A glutamate, charged among mostly oily neighbours, stands out on a helix of coenzyme PQQ synthesis protein D (PqqD) from Bacteroidaceae. The surrounding helices, loops and short stretch of strand formed the site for the nanobody reviewed here. All structures and outcomes were computed, so experiments might show different effects on binding.

Target sequence: MYRVKPGYTLEDIAGQKVLMAPAIGTVDYTKMLVLSESAALVVNCLREKALSFDELVRVLLEEYEIDEATVSGELAVLLEQLDDLKILL

Starting nanobody: QVQLVESGGGLVQAGGSLRLSCAASESISSFNAVGWFRQAPGPEREFVATIYLRSGNTYYRNSVKGRFTISRDNAKNTVYLQMNNMKPEDTAVYYCAASKTLGLLFGGDADYWGQGTQVTVSS

This is the structural model for those sequences.
Amino acid sequence: MYRVKPGYTLEDIAGQKVLMAPAIGTVDYTKMLVLSESAALVVNCLREKALSFDELVRVLLEEYEIDEATVSGELAVLLEQLDDLKILL
Amino acid sequence: QVQLVESGGGLVQAGGSLRLSCAASESISSFNAVGWFRQAPGPEREFVATIYLRSGNTYYRNSVKGRFTISRDNAKNTVYLQMNNMKPEDTAVYYCAASKTLGLLFGGDADYWGQGTQVTVSS
């Protein structure tokens, strides 16, 4: 199951999708990450609720006309990158 | 300003091989992913192959798996598409595409595009 940590917001800044980290405690800890449209779609789904890998694949198959094997492969890379950046629970 | 220049297109007989090159105006290590797309007569470019430059992982549309190989040469700032056992349905304009941001390249979500190179496979 995949889920974005609480408090992340997705903003449109100067035509770019920017993921903003939440403020934490007494220190306003803010990180900005520019996302493509496809990455923003995935992140937005995972901000709303926890989804399995297969559920995310189904979301992407509805949005893009491409085969399941390609979706699964590239999605796995994106999720690993988001996890490495400590954005996922 | 990033520029991508494709080369290596041309006419080939069915069963033959071609290698396409995509030369970048800057280090390809600065990109998240580079991929190849193609457009036959019709409104839509179709995904062919992607290489993710951090991991080295590669992904292919099903119809080209086992026949096409995407690879890179960081020293030459070049990504290649080796196309073997070519078929008439591979006839298209082939485009190189690259992205520096996180994203799913198969969706055409690329920051930079080349001008395209024509590939024609005769039967």
């Amino acid at each position: 199951m995949y889920r974005v940590k609480p408090g992340y917001t997705l903003e449109d800044i100067a035509g770019q999708k920017v993921l903003m980290a939440p403020a934490i405690g007494t220190v306003d800890y803010t990180k900005m990450l520019v996302l493509s449209e496809s990455a923003a779609l995935v992140v937005n789904c995972l901000r709303e609720k926890a989804l399995s890998f297969d559920e995310l694949v189904r979301v992407l198959l509805e949005e893009y006309e491409i085969d399941e094997a390609t979706v699964s492969g590239e999605l796995a890379v994106l999720l690993e990158q988001l996890d490495d950046l400590k954005i996922l629970l | 300003q990033v520029q991508l220049v494709e080369s290596g297109g041309g006419l080939v007989q069915a069963g033959g091989s071609l290698r396409l090159s995509c030369a970048a105006s800057e280090s390809i290590s600065s990109f998240n992913a580079v991929g190849w797309f193609r457009q036959a007569p019709g409104p839509e470019r179709e995904f062919v192959a992607t290489i993710y430059l951090r991991s080295g992982n590669t992904y292919y549309r099903n119809s080209v798996k086992g026949r096409f190989t995407i690879s890179r040469d960081n020293a030459k700032n070049t990504v290649y598409l080796q196309m073997n056992n070519m078929k008439p349905e591979d006839t298209a304009v082939y485009y190189c595409a690259a992205s520096k941001t996180l994203g799913l390249l198969f969706g055409g979500d690329a920051d930079y595009w080349g001008q395209g190179t024509q590939v024609t496979v005769s039967s």

Numbering runs sequentially along each chain, not by an antibody scheme. Every mutation was made in the nanobody, on the best design so far, called the incumbent.

## Mutant 1

F106T and D109L, both in CDR3, reduced predicted binding. They removed an aromatic ring and a negative charge, but neither the start nor the mutant could be placed reliably on PqqD, so no contact explained the loss.

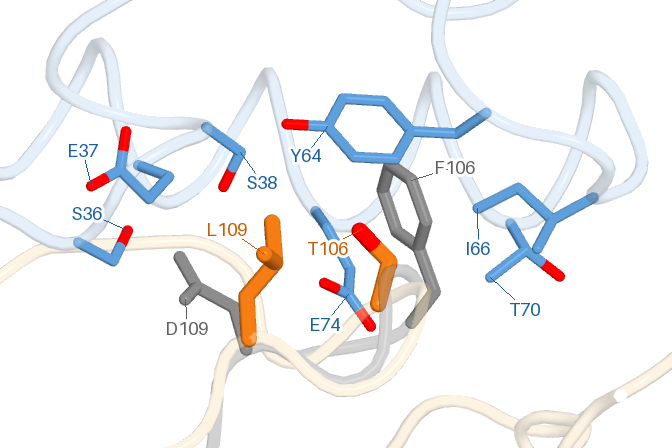
F106T and D109L near target Ser38, Tyr64 and Glu74, with old side chains gray, new ones orange and target residues blue. The close-ups each come from a single predicted structure, whose polar contacts are dashed; only those that persist from model to model count as bonds in the text.

## Mutant 2

With R54Q in CDR2 and L104R in CDR3, predicted binding was reduced. A positive charge moved between loops at the expense of a leucine, though the uncertain binding geometry left the cause open.

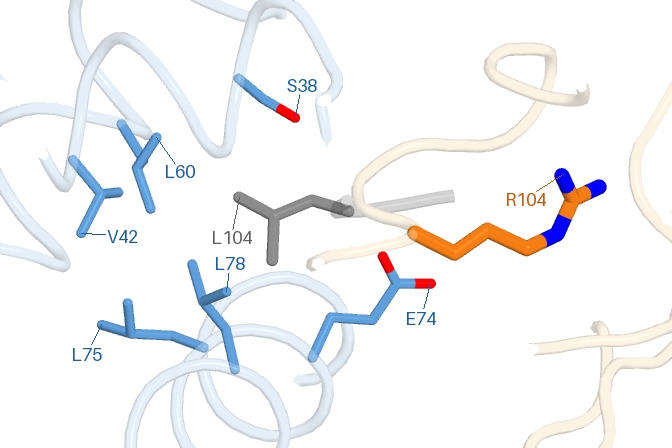
L104R beside target Val42, Leu60 and Leu78.

## Mutant 3

Pairing T50R in CDR2 with F106K reduced predicted binding. Both introduced long, positive side chains, and there were no dependable contacts by which to judge either.

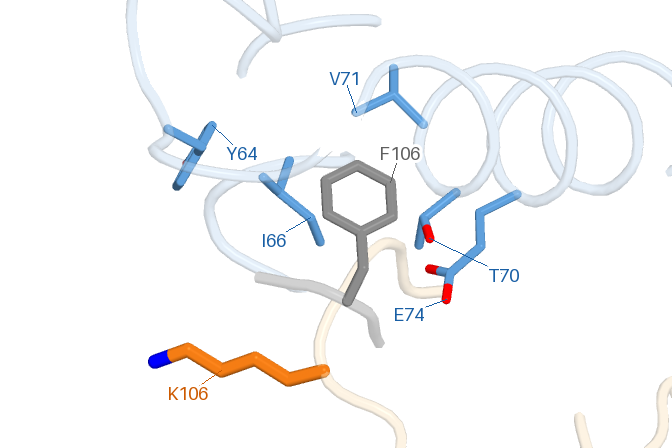
F106K with target Tyr64, Ile66 and Glu74.

## Mutant 4

The CDR3 mutations L102N and F106L reduced predicted binding. Position 106 stayed hydrophobic while 102 turned polar, and with the complex still ill defined, either could have been responsible.

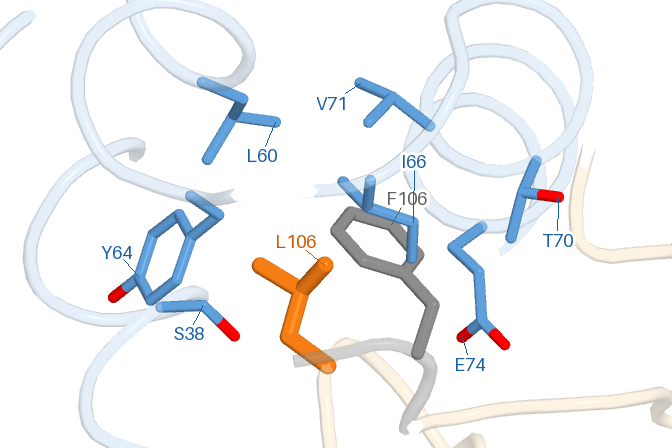
F106L near target Leu60, Tyr64 and Ile66.

## Mutant 5

Y52E in CDR2, together with F106Q, reduced predicted binding. Trading aromatic rings for polar groups may have cost packing surface, an inference from chemistry alone.

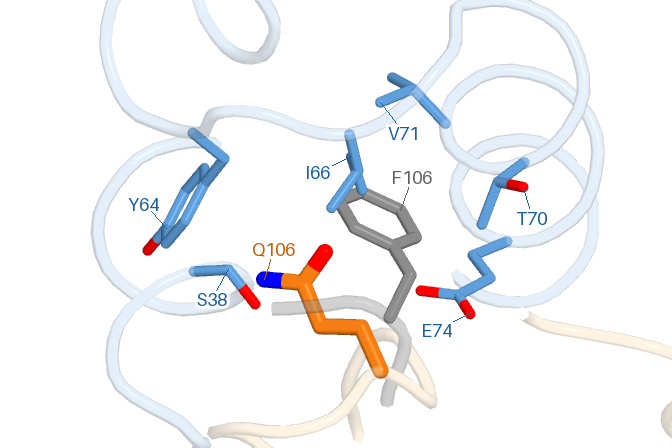
F106Q alongside target Tyr64, Ile66 and Val71.

## Mutant 6

After Y59Q in CDR2 and L104Q, predicted binding was reduced. Glutamine is harder to bury than either original residue, but no trustworthy structure supported that explanation.

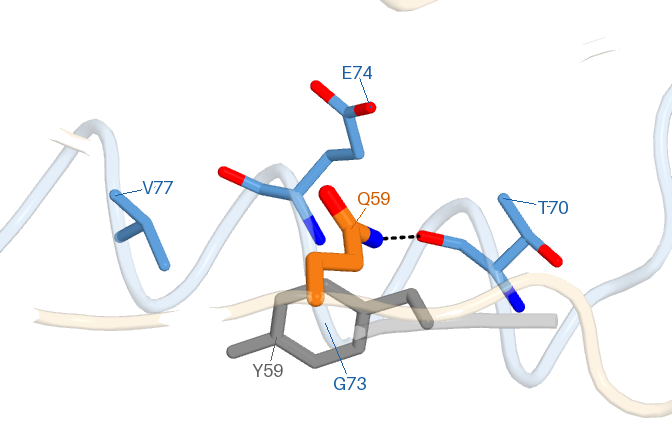
Y59Q with target Gly73, Glu74 and Val77.

## Mutant 7

L102D and L105N reduced predicted binding. CDR3 became more polar and more acidic, while its position on the target remained unresolved.

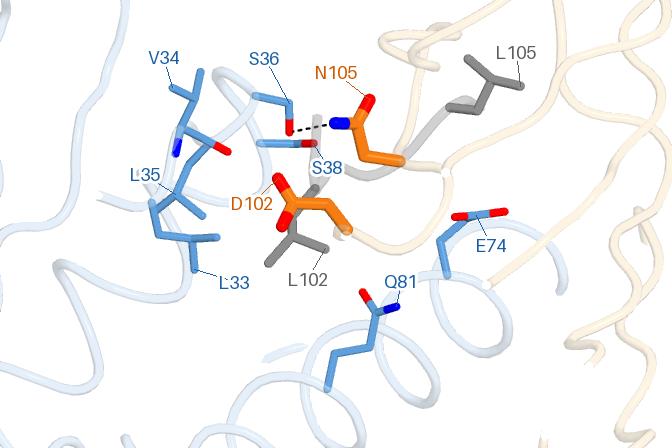
L102D and L105N near target Leu35, Ser36 and Glu74.

## Mutant 8

Combining N57Q in CDR2 with F106P reduced predicted binding. Proline removed both the ring and a backbone hydrogen-bond donor. Each replacement of binder Phe106 had accompanied a loss, suggesting that the ring mattered, although none was tested alone.

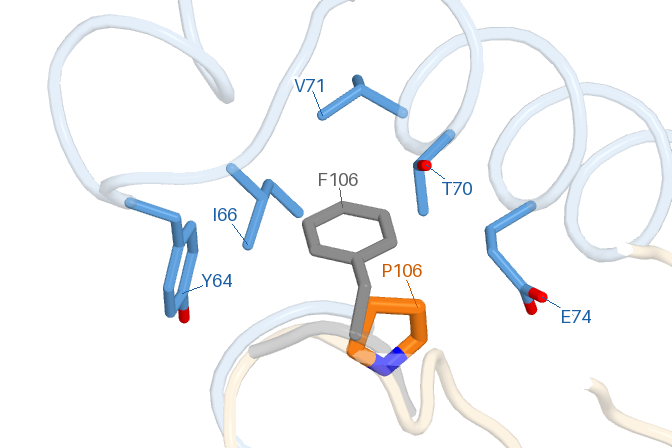
F106P beside target Tyr64, Thr70 and Glu74.

## Mutant 9

N32L in CDR1 and L102Y left predicted binding essentially unchanged, and the start remained the incumbent. Without a settled orientation, tolerance of both mutations could not be told from offsetting effects.

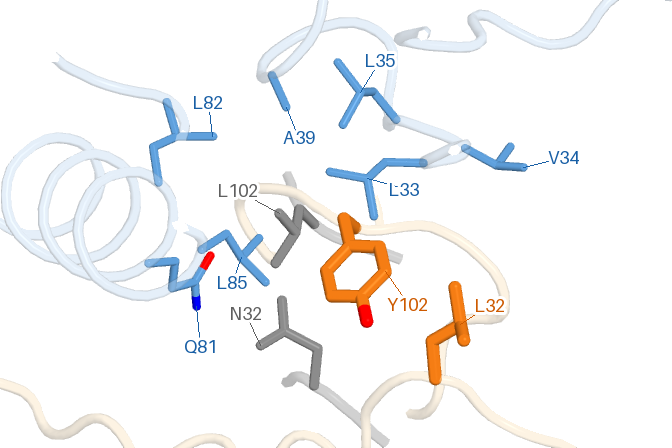
L102Y and N32L with target Leu33, Gln81 and Leu85.

## Mutant 10

With R54Y and D109W, predicted binding was reduced. Charged residues gave way to bulky aromatics, but the modelled placement was too doubtful to show why this hurt.

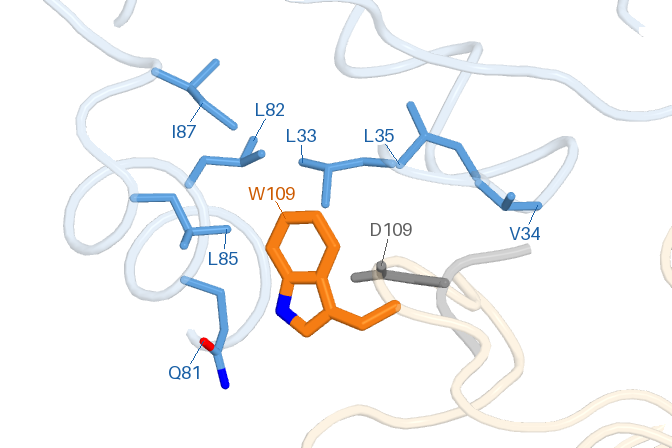
D109W near target Leu33, Leu82 and Leu85, with the old binder superimposed on the new pose.

## Mutant 11

V34M in CDR1 and N57S in CDR2 greatly improved predicted binding, and both were carried forward. The nanobody now took a well-defined position on PqqD, yet neither its Met34 nor its Ser57 touched the target consistently. The effect was perhaps indirect: position 34 usually points into a nanobody's core, and either mutation could have reshaped the loops.

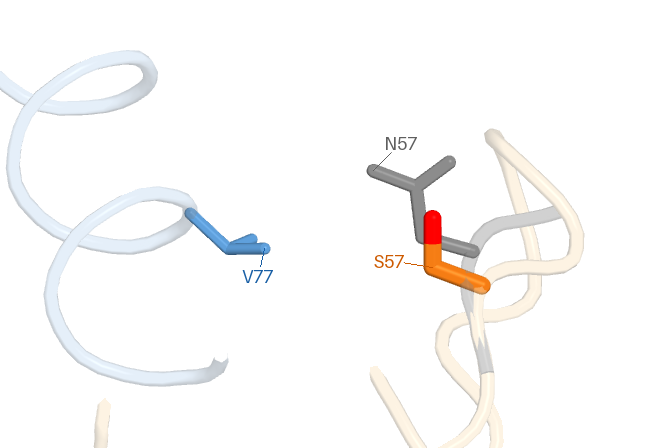
N57S shown with target Val77.

## Mutant 12

L102E and L105F improved predicted binding, making this mutant the incumbent. Binder Leu102 had rested against target Leu35 and Gln81 and hydrogen-bonded through its backbone to Ser36. Glu102 lay against target Gln81 and Leu85, keeping the bond to the Ser36 side chain but losing the one to its main chain.

Binder Phe105 retained the leucine's backbone hydrogen bond to target Glu74. These contacts offered no clear reason for the gain.

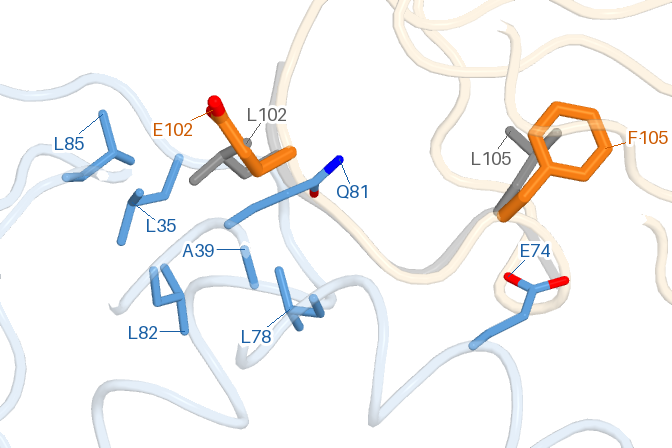
L102E and L105F with target Glu74, Gln81 and Leu85.

## Mutant 13

T101A in CDR3 and the reversion E102L improved predicted binding, and both were kept. Binder Thr101 had only grazed target Val34 and Ser36, whereas Ala101 settled against Val34 and Leu35. The restored Leu102 gave up target Leu85, met Leu33, Leu78 and Gln81, and regained the main-chain pairing with Ser36.

A small residue beside a leucine plausibly fitted this hydrophobic strand and helix more closely, though the credit could not be divided between them.

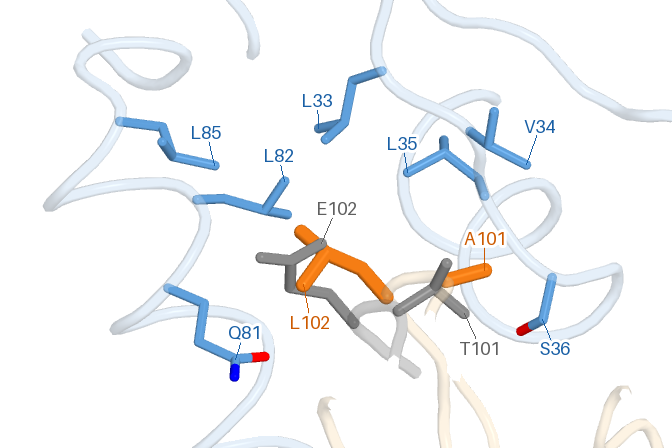
E102L and T101A near target Leu33, Val34, Leu35 and Ser36.

## Mutant 14

With T50P and Y52F in CDR2, predicted binding was sharply reduced. Binder Thr50 and Tyr52 had each hydrogen-bonded to target Glu74. Pro50 scarcely reached it, and Phe52 still leaned on Glu74 and Val77 but had no hydroxyl to offer. Farther away, binder Asn62 lost its hold on target Asp67, and binder Asp109 its bond to the side chain of target Ser38.

Covering a carboxylate while removing its hydrogen-bond donors was probably costly, and proline may also have distorted the nanobody's backbone.

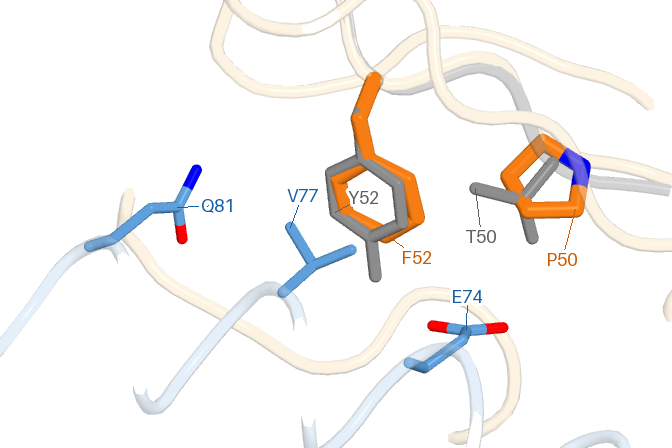
Y52F and T50P beside target Glu74, Val77 and Gln81.

## Mutant 15

N32D and F105G left predicted binding about the same and were not adopted. Binder Asp32 hydrogen-bonded to target Gln81 as the asparagine had, and Gly105 preserved the backbone bond to target Glu74, although binder Leu102 slipped off target Leu78. Leucine, phenylalanine and glycine had all made that bond, suggesting that position 105 contacted the target mainly through its backbone.

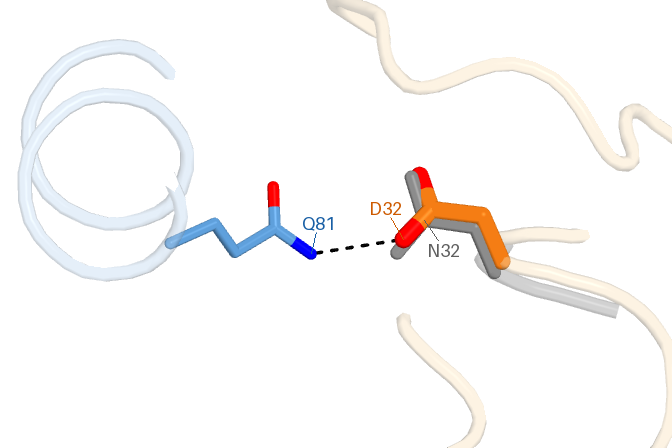
N32D next to target Gln81.

## Mutant 16

A101S and L102T reduced predicted binding by a large margin. Binder Ser101 touched target Val34 but no longer Leu35. Binder Thr102 kept the bonds to target Ser36, added a main-chain bond with Val34 and met Leu35, but lost the leucine's packing against Leu33, Leu78 and Gln81. The added hydrogen bond apparently could not compensate for poorer hydrophobic coverage by these small polar residues.

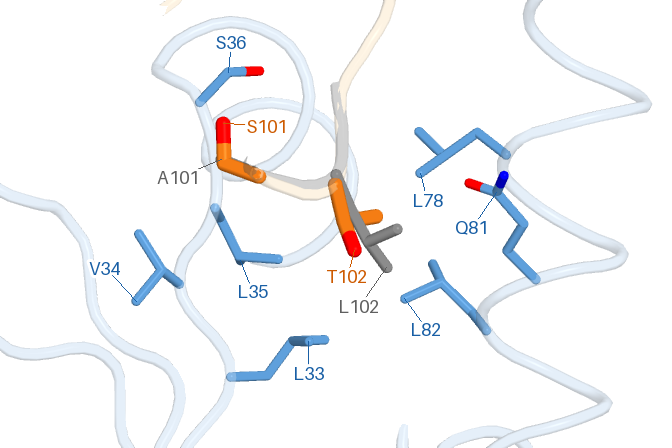
L102T and A101S with target Leu33, Val34, Leu35 and Leu78.

## Mutant 17

Under A101L and D109N, predicted binding was reduced. Binder Leu101 contacted target Val34 and Ser36 instead of Val34 and Leu35. Binder Asp109 had hydrogen-bonded to the side chains of target Ser36 and Ser38 and the backbone of Glu37 and Ser38, while Asn109 merely rested against Glu37.

A carboxylate suits the exposed amides at the start of a helix, so losing it was a likely cause, though added bulk at 101 may have contributed.

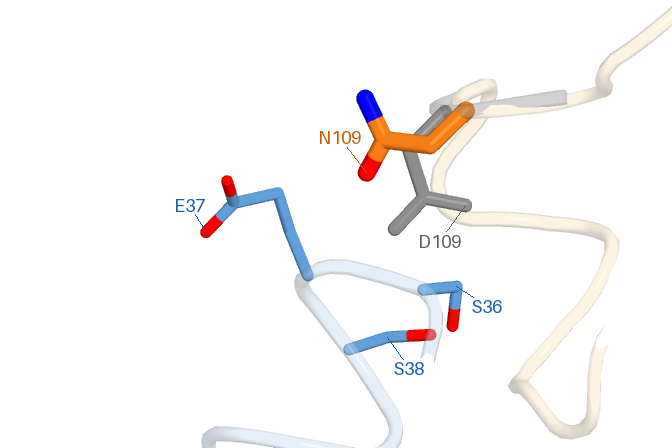
D109N near target Ser36, Glu37 and Ser38.

## The resulting design

Mutant 13 was the best overall, carrying V34M, N57S, T101A and L105F. Its predicted binding was greatly improved over the start, and its interface was modelled with confidence.

Final sequence: QVQLVESGGGLVQAGGSLRLSCAASESISSFNAMGWFRQAPGPEREFVATIYLRSGSTYYRNSVKGRFTISRDNAKNTVYLQMNNMKPEDTAVYYCAASKALGLFFGGDADYWGQGTQVTVSS

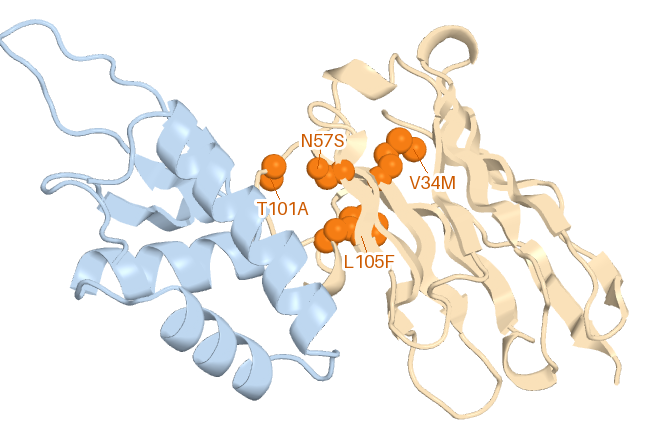
The whole final complex, with PqqD pale blue, the nanobody pale orange and side chains that differ from the start as orange spheres.

## What the target wanted

The predictions favored surrounding target Glu74 with hydrogen-bond donors: the hydroxyls of binder Thr50 and Tyr52, and the backbone at 105 and 106. They also favored binder Asp109 against target Ser36 to Ser38.

Hydrophobic packing flanked these polar contacts. Binder Ala101 and Leu102 covered target Leu33 to Leu35, binder Leu104 reached target Leu60 and Leu78, and the ring of binder Phe106 lay among target Tyr64, Ile66 and Val71. Binder Tyr59 covered target Gly73 and Val77, while framework Phe47, Tyr60 and Asn62 engaged the target between Ile66 and Thr70. Binder Met34 and Ser57 were favored as a pair despite lacking steady contacts.

Because mutations came in pairs, preferences at single positions remained inferences. With that caveat, the predictions argued against stripping the hydroxyls at binder positions 50 and 52, placing small polar residues at 101 and 102, making 104 polar, or replacing Phe106 or Asp109.